An exposed phenylalanine on a helix marks the binding site of this target, a PDZ/DHR/GLGF domain protein from Protostomia, and the starting design is an 83-residue minibinder. No affinity measurements support what follows: structures and outcomes alike are computed.

Target: MIREYRMKHFKSTKNPVTWQTSADQRRLIGHMVLHKTENSISGGPGLKVAGGRRSDNGRLGAFITCVKPGSVADTIGRLKAGDEVLEWNGQVLQNATFEQVYEIISASKHESQVEIIVSRPSKLVVQ

Starting design: SMSKREIFRKILSEMSEIIIDAAINGETDSAKEELKKKKELAVKYISEEEAEKIVNAAVEQIDSDDWVDIIYSFAQAAMKTLQ

Predicted complex (target, then binder):
Amino acid sequence: MIREYRMKHFKSTKNPVTWQTSADQRRLIGHMVLHKTENSISGGPGLKVAGGRRSDNGRLGAFITCVKPGSVADTIGRLKAGDEVLEWNGQVLQNATFEQVYEIISASKHESQVEIIVSRPSKLVVQ
Amino acid sequence: SMSKREIFRKILSEMSEIIIDAAINGETDSAKEELKKKKELAVKYISEEEAEKIVNAAVEQIDSDDWVDIIYSFAQAAMKTLQ
Repeated sequence: MIREYRMKHFKSTKNPVTWQTSADQRRLIGHMVLHKTENSISGGPGLKVAGGRRSDNGRLGAFITCVKPGSVADTIGRLKAGDEVLEWNGQVLQNATFEQVYEIISASKHESQVEIIVSRPSKLVVQ
Repeated sequence: SMSKREIFRKILSEMSEIIIDAAINGETDSAKEELKKKKELAVKYISEEEAEKIVNAAVEQIDSDDWVDIIYSFAQAAMKTLQ
């Protein structure tokens, strides 16, 4: 189900940023590719991620801690601090330890872009 | 029972959670106080010098506007100590 959702929406966009409700309508799921060099002196997408925090289901997860105002993460990705990063460059971050998140993110620091899947609670569609 | 290394990893995870929660709620002064308390716990498992470096990196991350990369100073300090 999540796999089918990803394949369908990712292929359909020229600017590969999509936000859609999850099948159970409890989450907003963002799927995007962010380019690191757009309007950035640091060469990053304007995004900081940390592991080691438990998500609502009690499992370890990775979360956005900062989104630089005006960055690609902010203006294109519409990302917010507190969003959970479910996948990073095709690598699953659910249940990843603090160390594993650091290693996965560090391995990509020299890449020109990053593909991520994020999850955000959907306040208004729970019934 | 948990090993000394496992207890230290749990402390690092709790510090990361404090940093993440501060980013969500904007309560940076409270987060810094919580991080200082975590330092007092960490010195039972690592040197005071190592604990100080990790806590200083965590506080710096809360205050930092440095956007050099997606890897932040707390994570770097923590991983050096785990090695």

That phenylalanine is the target's F98, which shares its helix with E99, Y102 and I105. Nearby runs a target strand carrying K48, V49 and A50. The binder meets this surface with helix 1, helix 4 and the loop leading into helix 4.

## Trial 1: I71M

I71M, in the binder's loop, is predicted to leave binding about the same. Isoleucine rests against target Y102, S106 and K109, whereas methionine turns to target L47 and K48, and binder W67 loses touch with target G46 and L47. The exchange appears even, and the change is not kept.

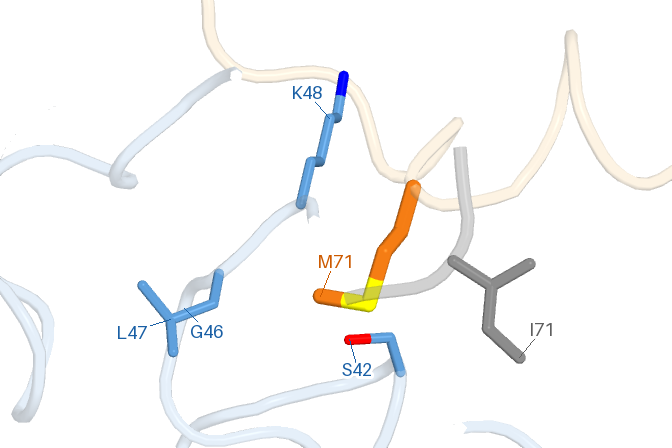
I71M near target G46, L47 and K48, with the old binder laid onto the new pose, the old side chain gray, the new one orange and target residues blue. Dashes in these pictures mark polar contacts in a single prediction; the text counts only contacts that most of the models share.

## Trial 2: D21Y and M79R

Together, D21Y in helix 1 and M79R in helix 4 are expected to reduce affinity sharply. D21 forms a salt bridge with target R53, and M79 lies against target E99 and Y102. Removing the charge pair or disturbing that packing could be responsible, but the variant cannot be placed reliably on the target.

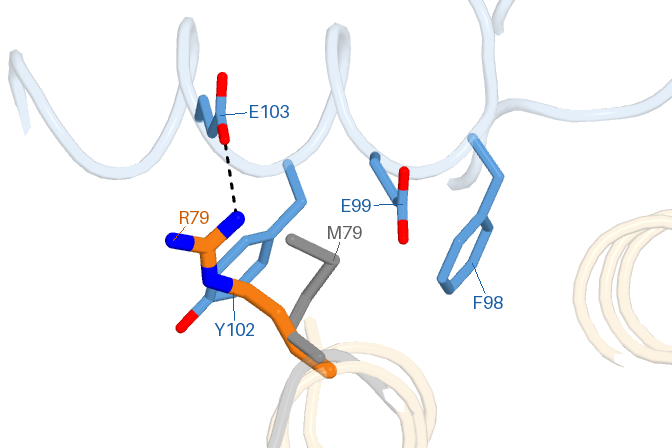
M79R with target F98, E99, Y102 and E103.

## Trial 3: W67V and I71T

The loop changes W67V and I71T are predicted to boost binding. Tryptophan spreads over target G46 to K48 and C66 to K68, while valine keeps only K48 and K68. Threonine leaves the target helix for K48. Smaller side chains may let the loop settle more easily, though neither change can be credited alone. Both carry forward.

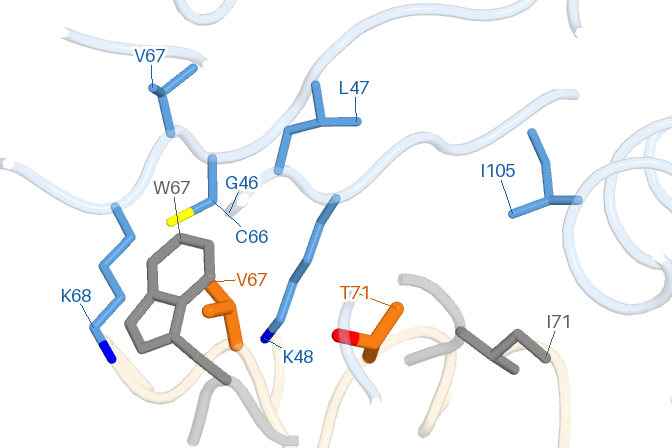
W67V and I71T with target G46 to K48 and C66 to K68.

## Trial 4: Y72F

A large gain in affinity is expected from Y72F, in the same loop. Tyrosine now sits against target Y102 and I105, but phenylalanine crosses to target K48, A50 and T65. Binder D69 gains a backbone hydrogen bond to target K48, and binder I70 reaches target P45. Without its hydroxyl, the ring probably fits better against the strands. This becomes the best design so far.

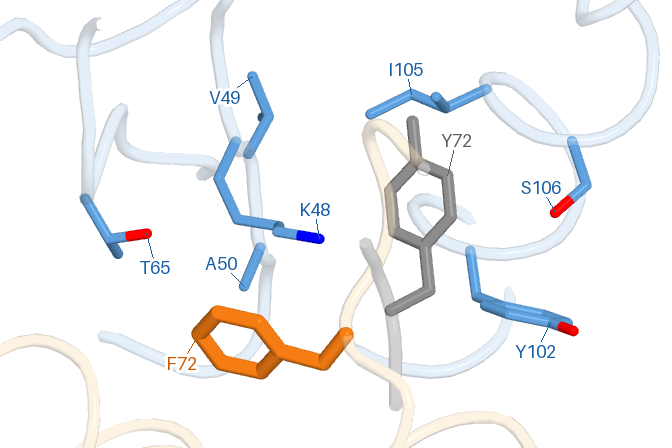
Y72F among target K48, A50, T65, Y102 and I105.

## Trial 5: S13K and I70M

Pairing S13K in helix 1 with I70M in the loop is predicted to diminish binding greatly. Serine only grazes target G52 and F98, while lysine brings a positive charge close to target R54. Methionine keeps isoleucine's backbone hydrogen bond to target V49 but loses its packing on V49 and I105. Repulsion and a poorer hydrophobic fit may both contribute.

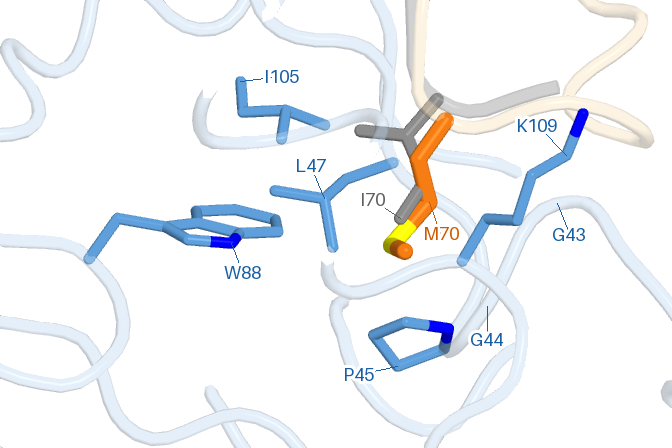
I70M with target P45, L47, W88 and I105.

## Trial 6: F72L and L82V

Affinity is expected to fall steeply with F72L in the loop and L82V in helix 4. Leucine abandons the ring's place on target K48, A50 and T65 for Y102 and I105. Backbone hydrogen bonds from binder D69 to target K48 and binder I70 to target V49 disappear. Neither residue at binder position 82 holds the target steadily, so the loosened loop is the likelier cause.

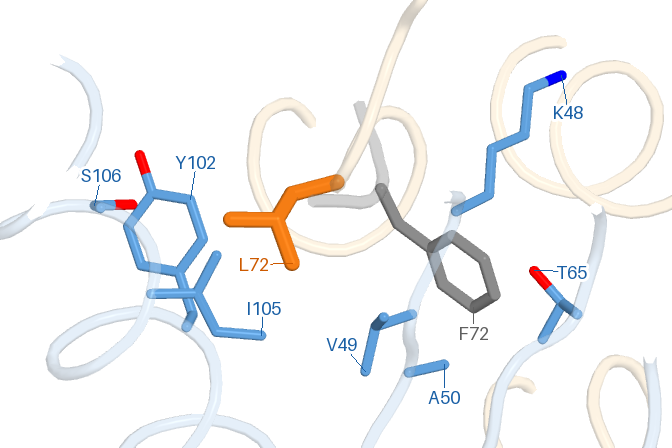
F72L among target K48, A50, T65, Y102 and I105.

## Trial 7: I70Y and A75F

I70Y in the loop and A75F in helix 4 are predicted to diminish binding. Tyrosine reaches target L47 and S108 but gives up packing on V49. Phenylalanine touches target F98 and Y102, as alanine does, yet binder S16 and F74 come away from F98. The added bulk may crowd the interface.

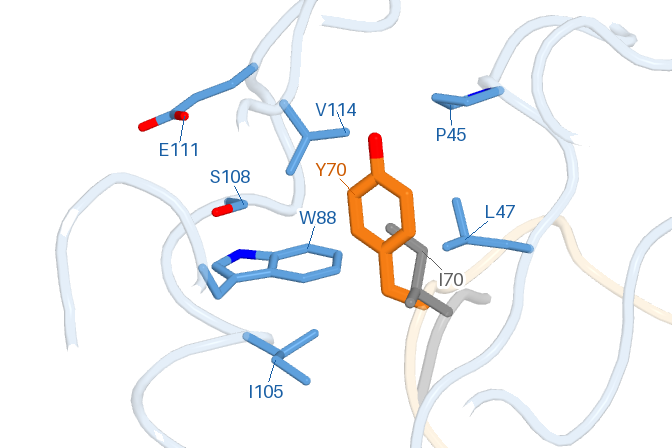
I70Y with target P45, L47, W88, I105 and S108.

## Trial 8: Q76D

In helix 4, Q76D is expected to reduce affinity. Glutamine leans on target Y102, whereas aspartate hydrogen-bonds to it. Meanwhile binder D69 and I70 lose their backbone bonds to target K48 and V49, which the new bond apparently cannot offset.

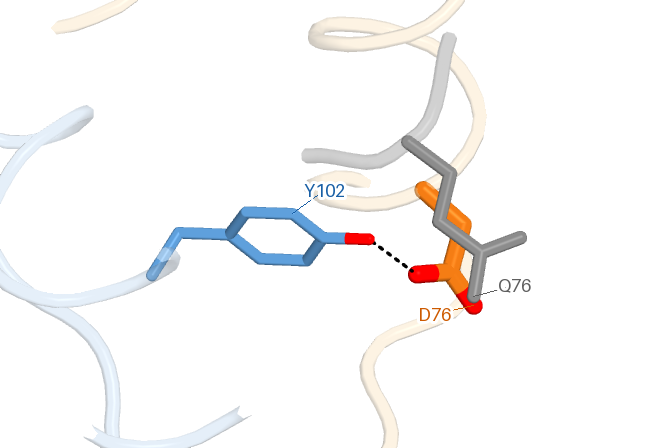
Q76D beside target Y102.

## Trial 9: E17T

The helix 1 change E17T is predicted to diminish binding severely. Like glutamate, threonine touches target R53 and hydrogen-bonds to the backbone of R54, so local contacts do not explain the result. Farther off, binder D69 and T71 lose their backbone bonds to target K48. Threonine's branched side chain suits helices poorly and might shift the binder.

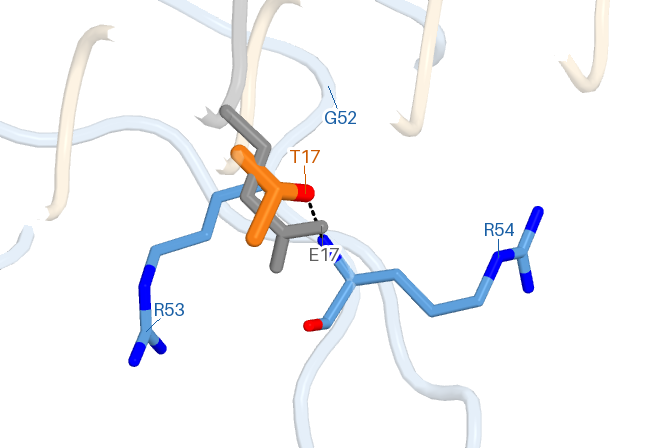
E17T with target G52, R53 and R54.

## Trial 10: E17A and I46V

E17A, combined with I46V in a binder loop, is expected to enhance affinity. Alanine still touches target R53 but drops the hydrogen bond to R54, and binder position 46 has no lasting target contact before or after. Alanine's preference for helices may help, though the contacts offer no explanation and neither change is isolated. Both join the best design so far.

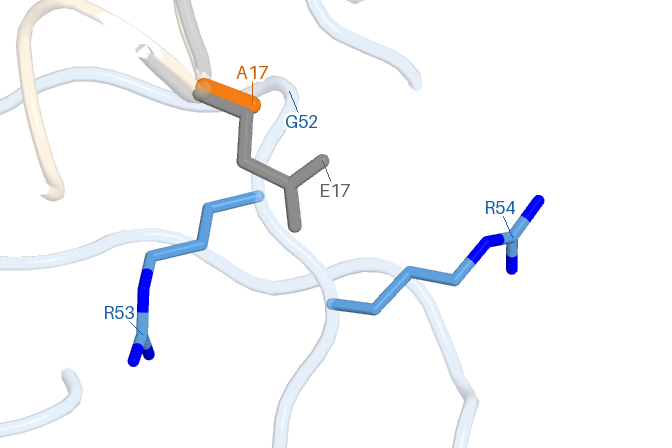
E17A with target G52, R53 and R54.

## Trial 11: T71A and F72Y

The loop pair T71A and F72Y is predicted to diminish binding substantially. Threonine makes a backbone hydrogen bond to target K48 and touches Y102 and I105, while alanine makes no stable contact. Tyrosine swings from the target strands to F98 and Y102, and binder D66 and D69 also lose their backbone bonds to target K48. The loop seems to peel away from the strand.

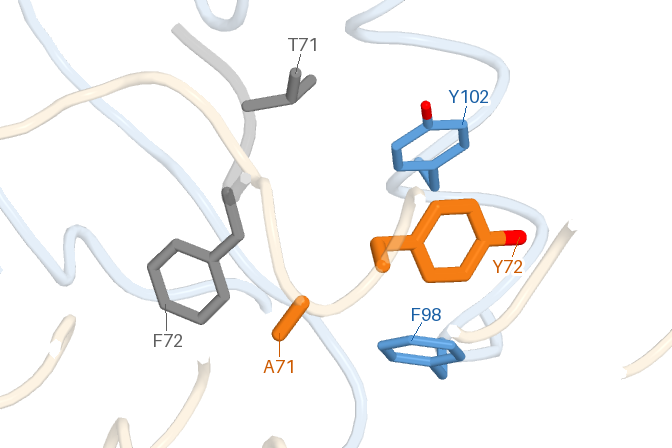
F72Y and T71A near target F98 and Y102, with the old binder laid onto the new pose.

## Trial 12: A78T

A large loss of affinity is expected from A78T in helix 4. Alanine sits against target F98, but threonine scarcely reaches it, and binder I70 stops packing on target V49 even as some contacts form elsewhere. A larger, polar side chain probably fits poorly against this ring.

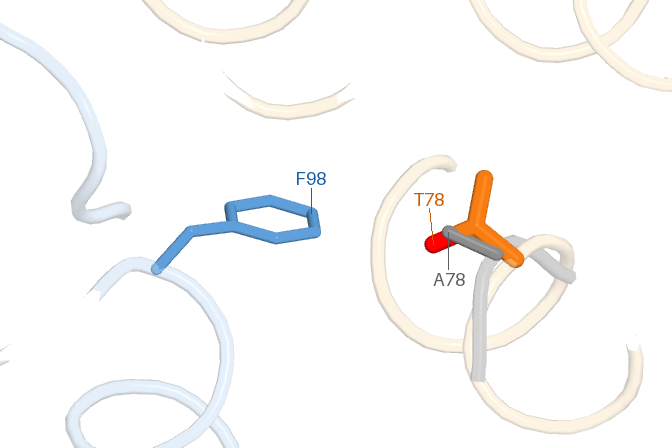
A78T beside target F98.

## Trial 13: L12S

L12S, in helix 1, is predicted to diminish binding markedly. Leucine only brushes target F98 and serine actually packs against it, so that contact does not explain the loss. Binder D66 loses its backbone bond to target K48, and binder I70 its packing on target V49. Leucine may be supporting the binder's own fold.

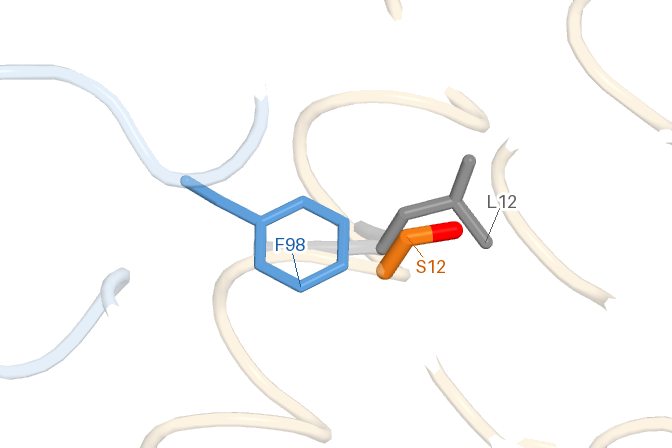
L12S beside target F98.

## Trial 14: T71E and F72S

With T71E and F72S in the loop, affinity is expected to stay roughly level. Glutamate retains threonine's backbone bond to target K48 and its contact with Y102. Serine gives up the ring's packing on target K48 and T65, but stays on A50 and adds a backbone hydrogen bond with V49. Strand pairing may compensate for the missing ring. Neither change is kept.

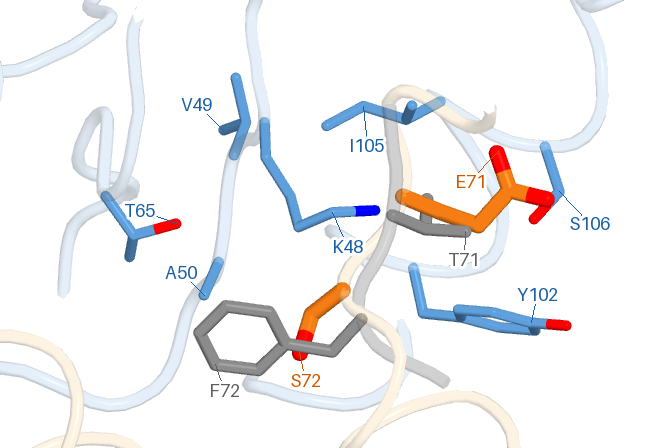
T71E and F72S with target K48, V49, A50 and Y102.

## Trial 15: I24K and Q61E

I24K in helix 1 and Q61E in helix 3 are predicted to diminish binding strongly. Isoleucine packs against target R53 and G82, whereas lysine keeps G82 but puts like charge near R53. Glutamate forms a salt bridge with target K48 where glutamine had no steady contact, yet binder D69 and T71 lose their backbone bonds to that lysine. Repulsion and a disturbed loop plausibly outweigh the bridge.

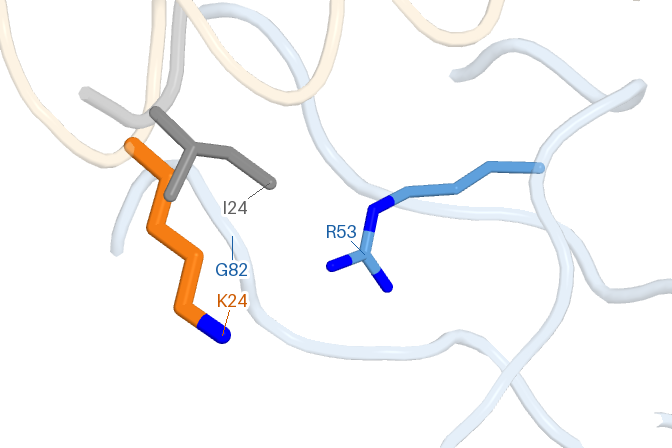
I24K with target R53 and G82.

## Trial 16: I24T and F72L

Combining I24T in helix 1 with F72L in the loop is expected to reduce affinity greatly. Threonine loses target R53 and hardly meets G82. Leucine again moves from the target strands to Y102 and I105, and binder D66 loses its backbone bond to target K48. Both changes remove packing, so either could be responsible.

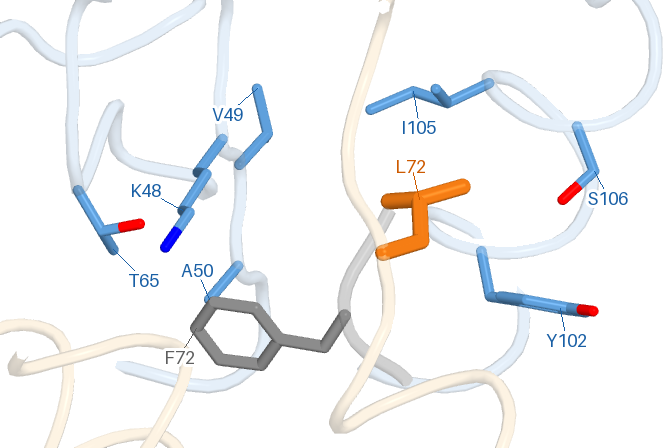
F72L among target K48, A50, T65, Y102 and I105.

## The final design

The best design overall comes from trial 10 and carries E17A, I46V, W67V, I71T and Y72F. It is predicted to bind far better than the start, with a confidently modelled interface.

Final design: SMSKREIFRKILSEMSAIIIDAAINGETDSAKEELKKKKELAVKYVSEEEAEKIVNAAVEQIDSDDVVDITFSFAQAAMKTLQ

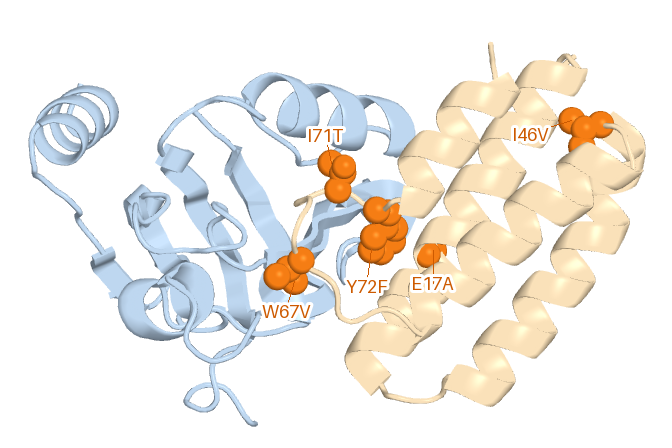
The final complex, with the target pale blue, the binder pale orange and side chains that differ from the start as orange spheres.

## What the target wants

The predictions favor a binder loop held along the target strand, with D66, D69 and T71 making backbone hydrogen bonds to target K48 and I70 pairing with target V49. Isoleucine suits binder position 70, against target P45, W88 and I105, and valine with threonine suits 67 and 71. At 72, phenylalanine on target K48, A50 and T65 has the clearest support, although serine is tolerated alongside E71. Designs with tyrosine or leucine there, which turn toward the target helix, fare much worse.

On that target helix, the favored design sets binder A75, A78 and F74 against F98, Q76 and M79 against Y102, and R9 in a salt bridge with E99. Around target R53, it places binder A17, hydrophobic I20 and I24, and acidic D21, with L12 retained earlier in helix 1.

The predictions argue against threonine at binder positions 17 and 78, serine at 12 and aspartate at 76. Less certainly, since these changes come in pairs, they disfavor lysine near target R53 and R54 and bulky rings at binder positions 70 and 75.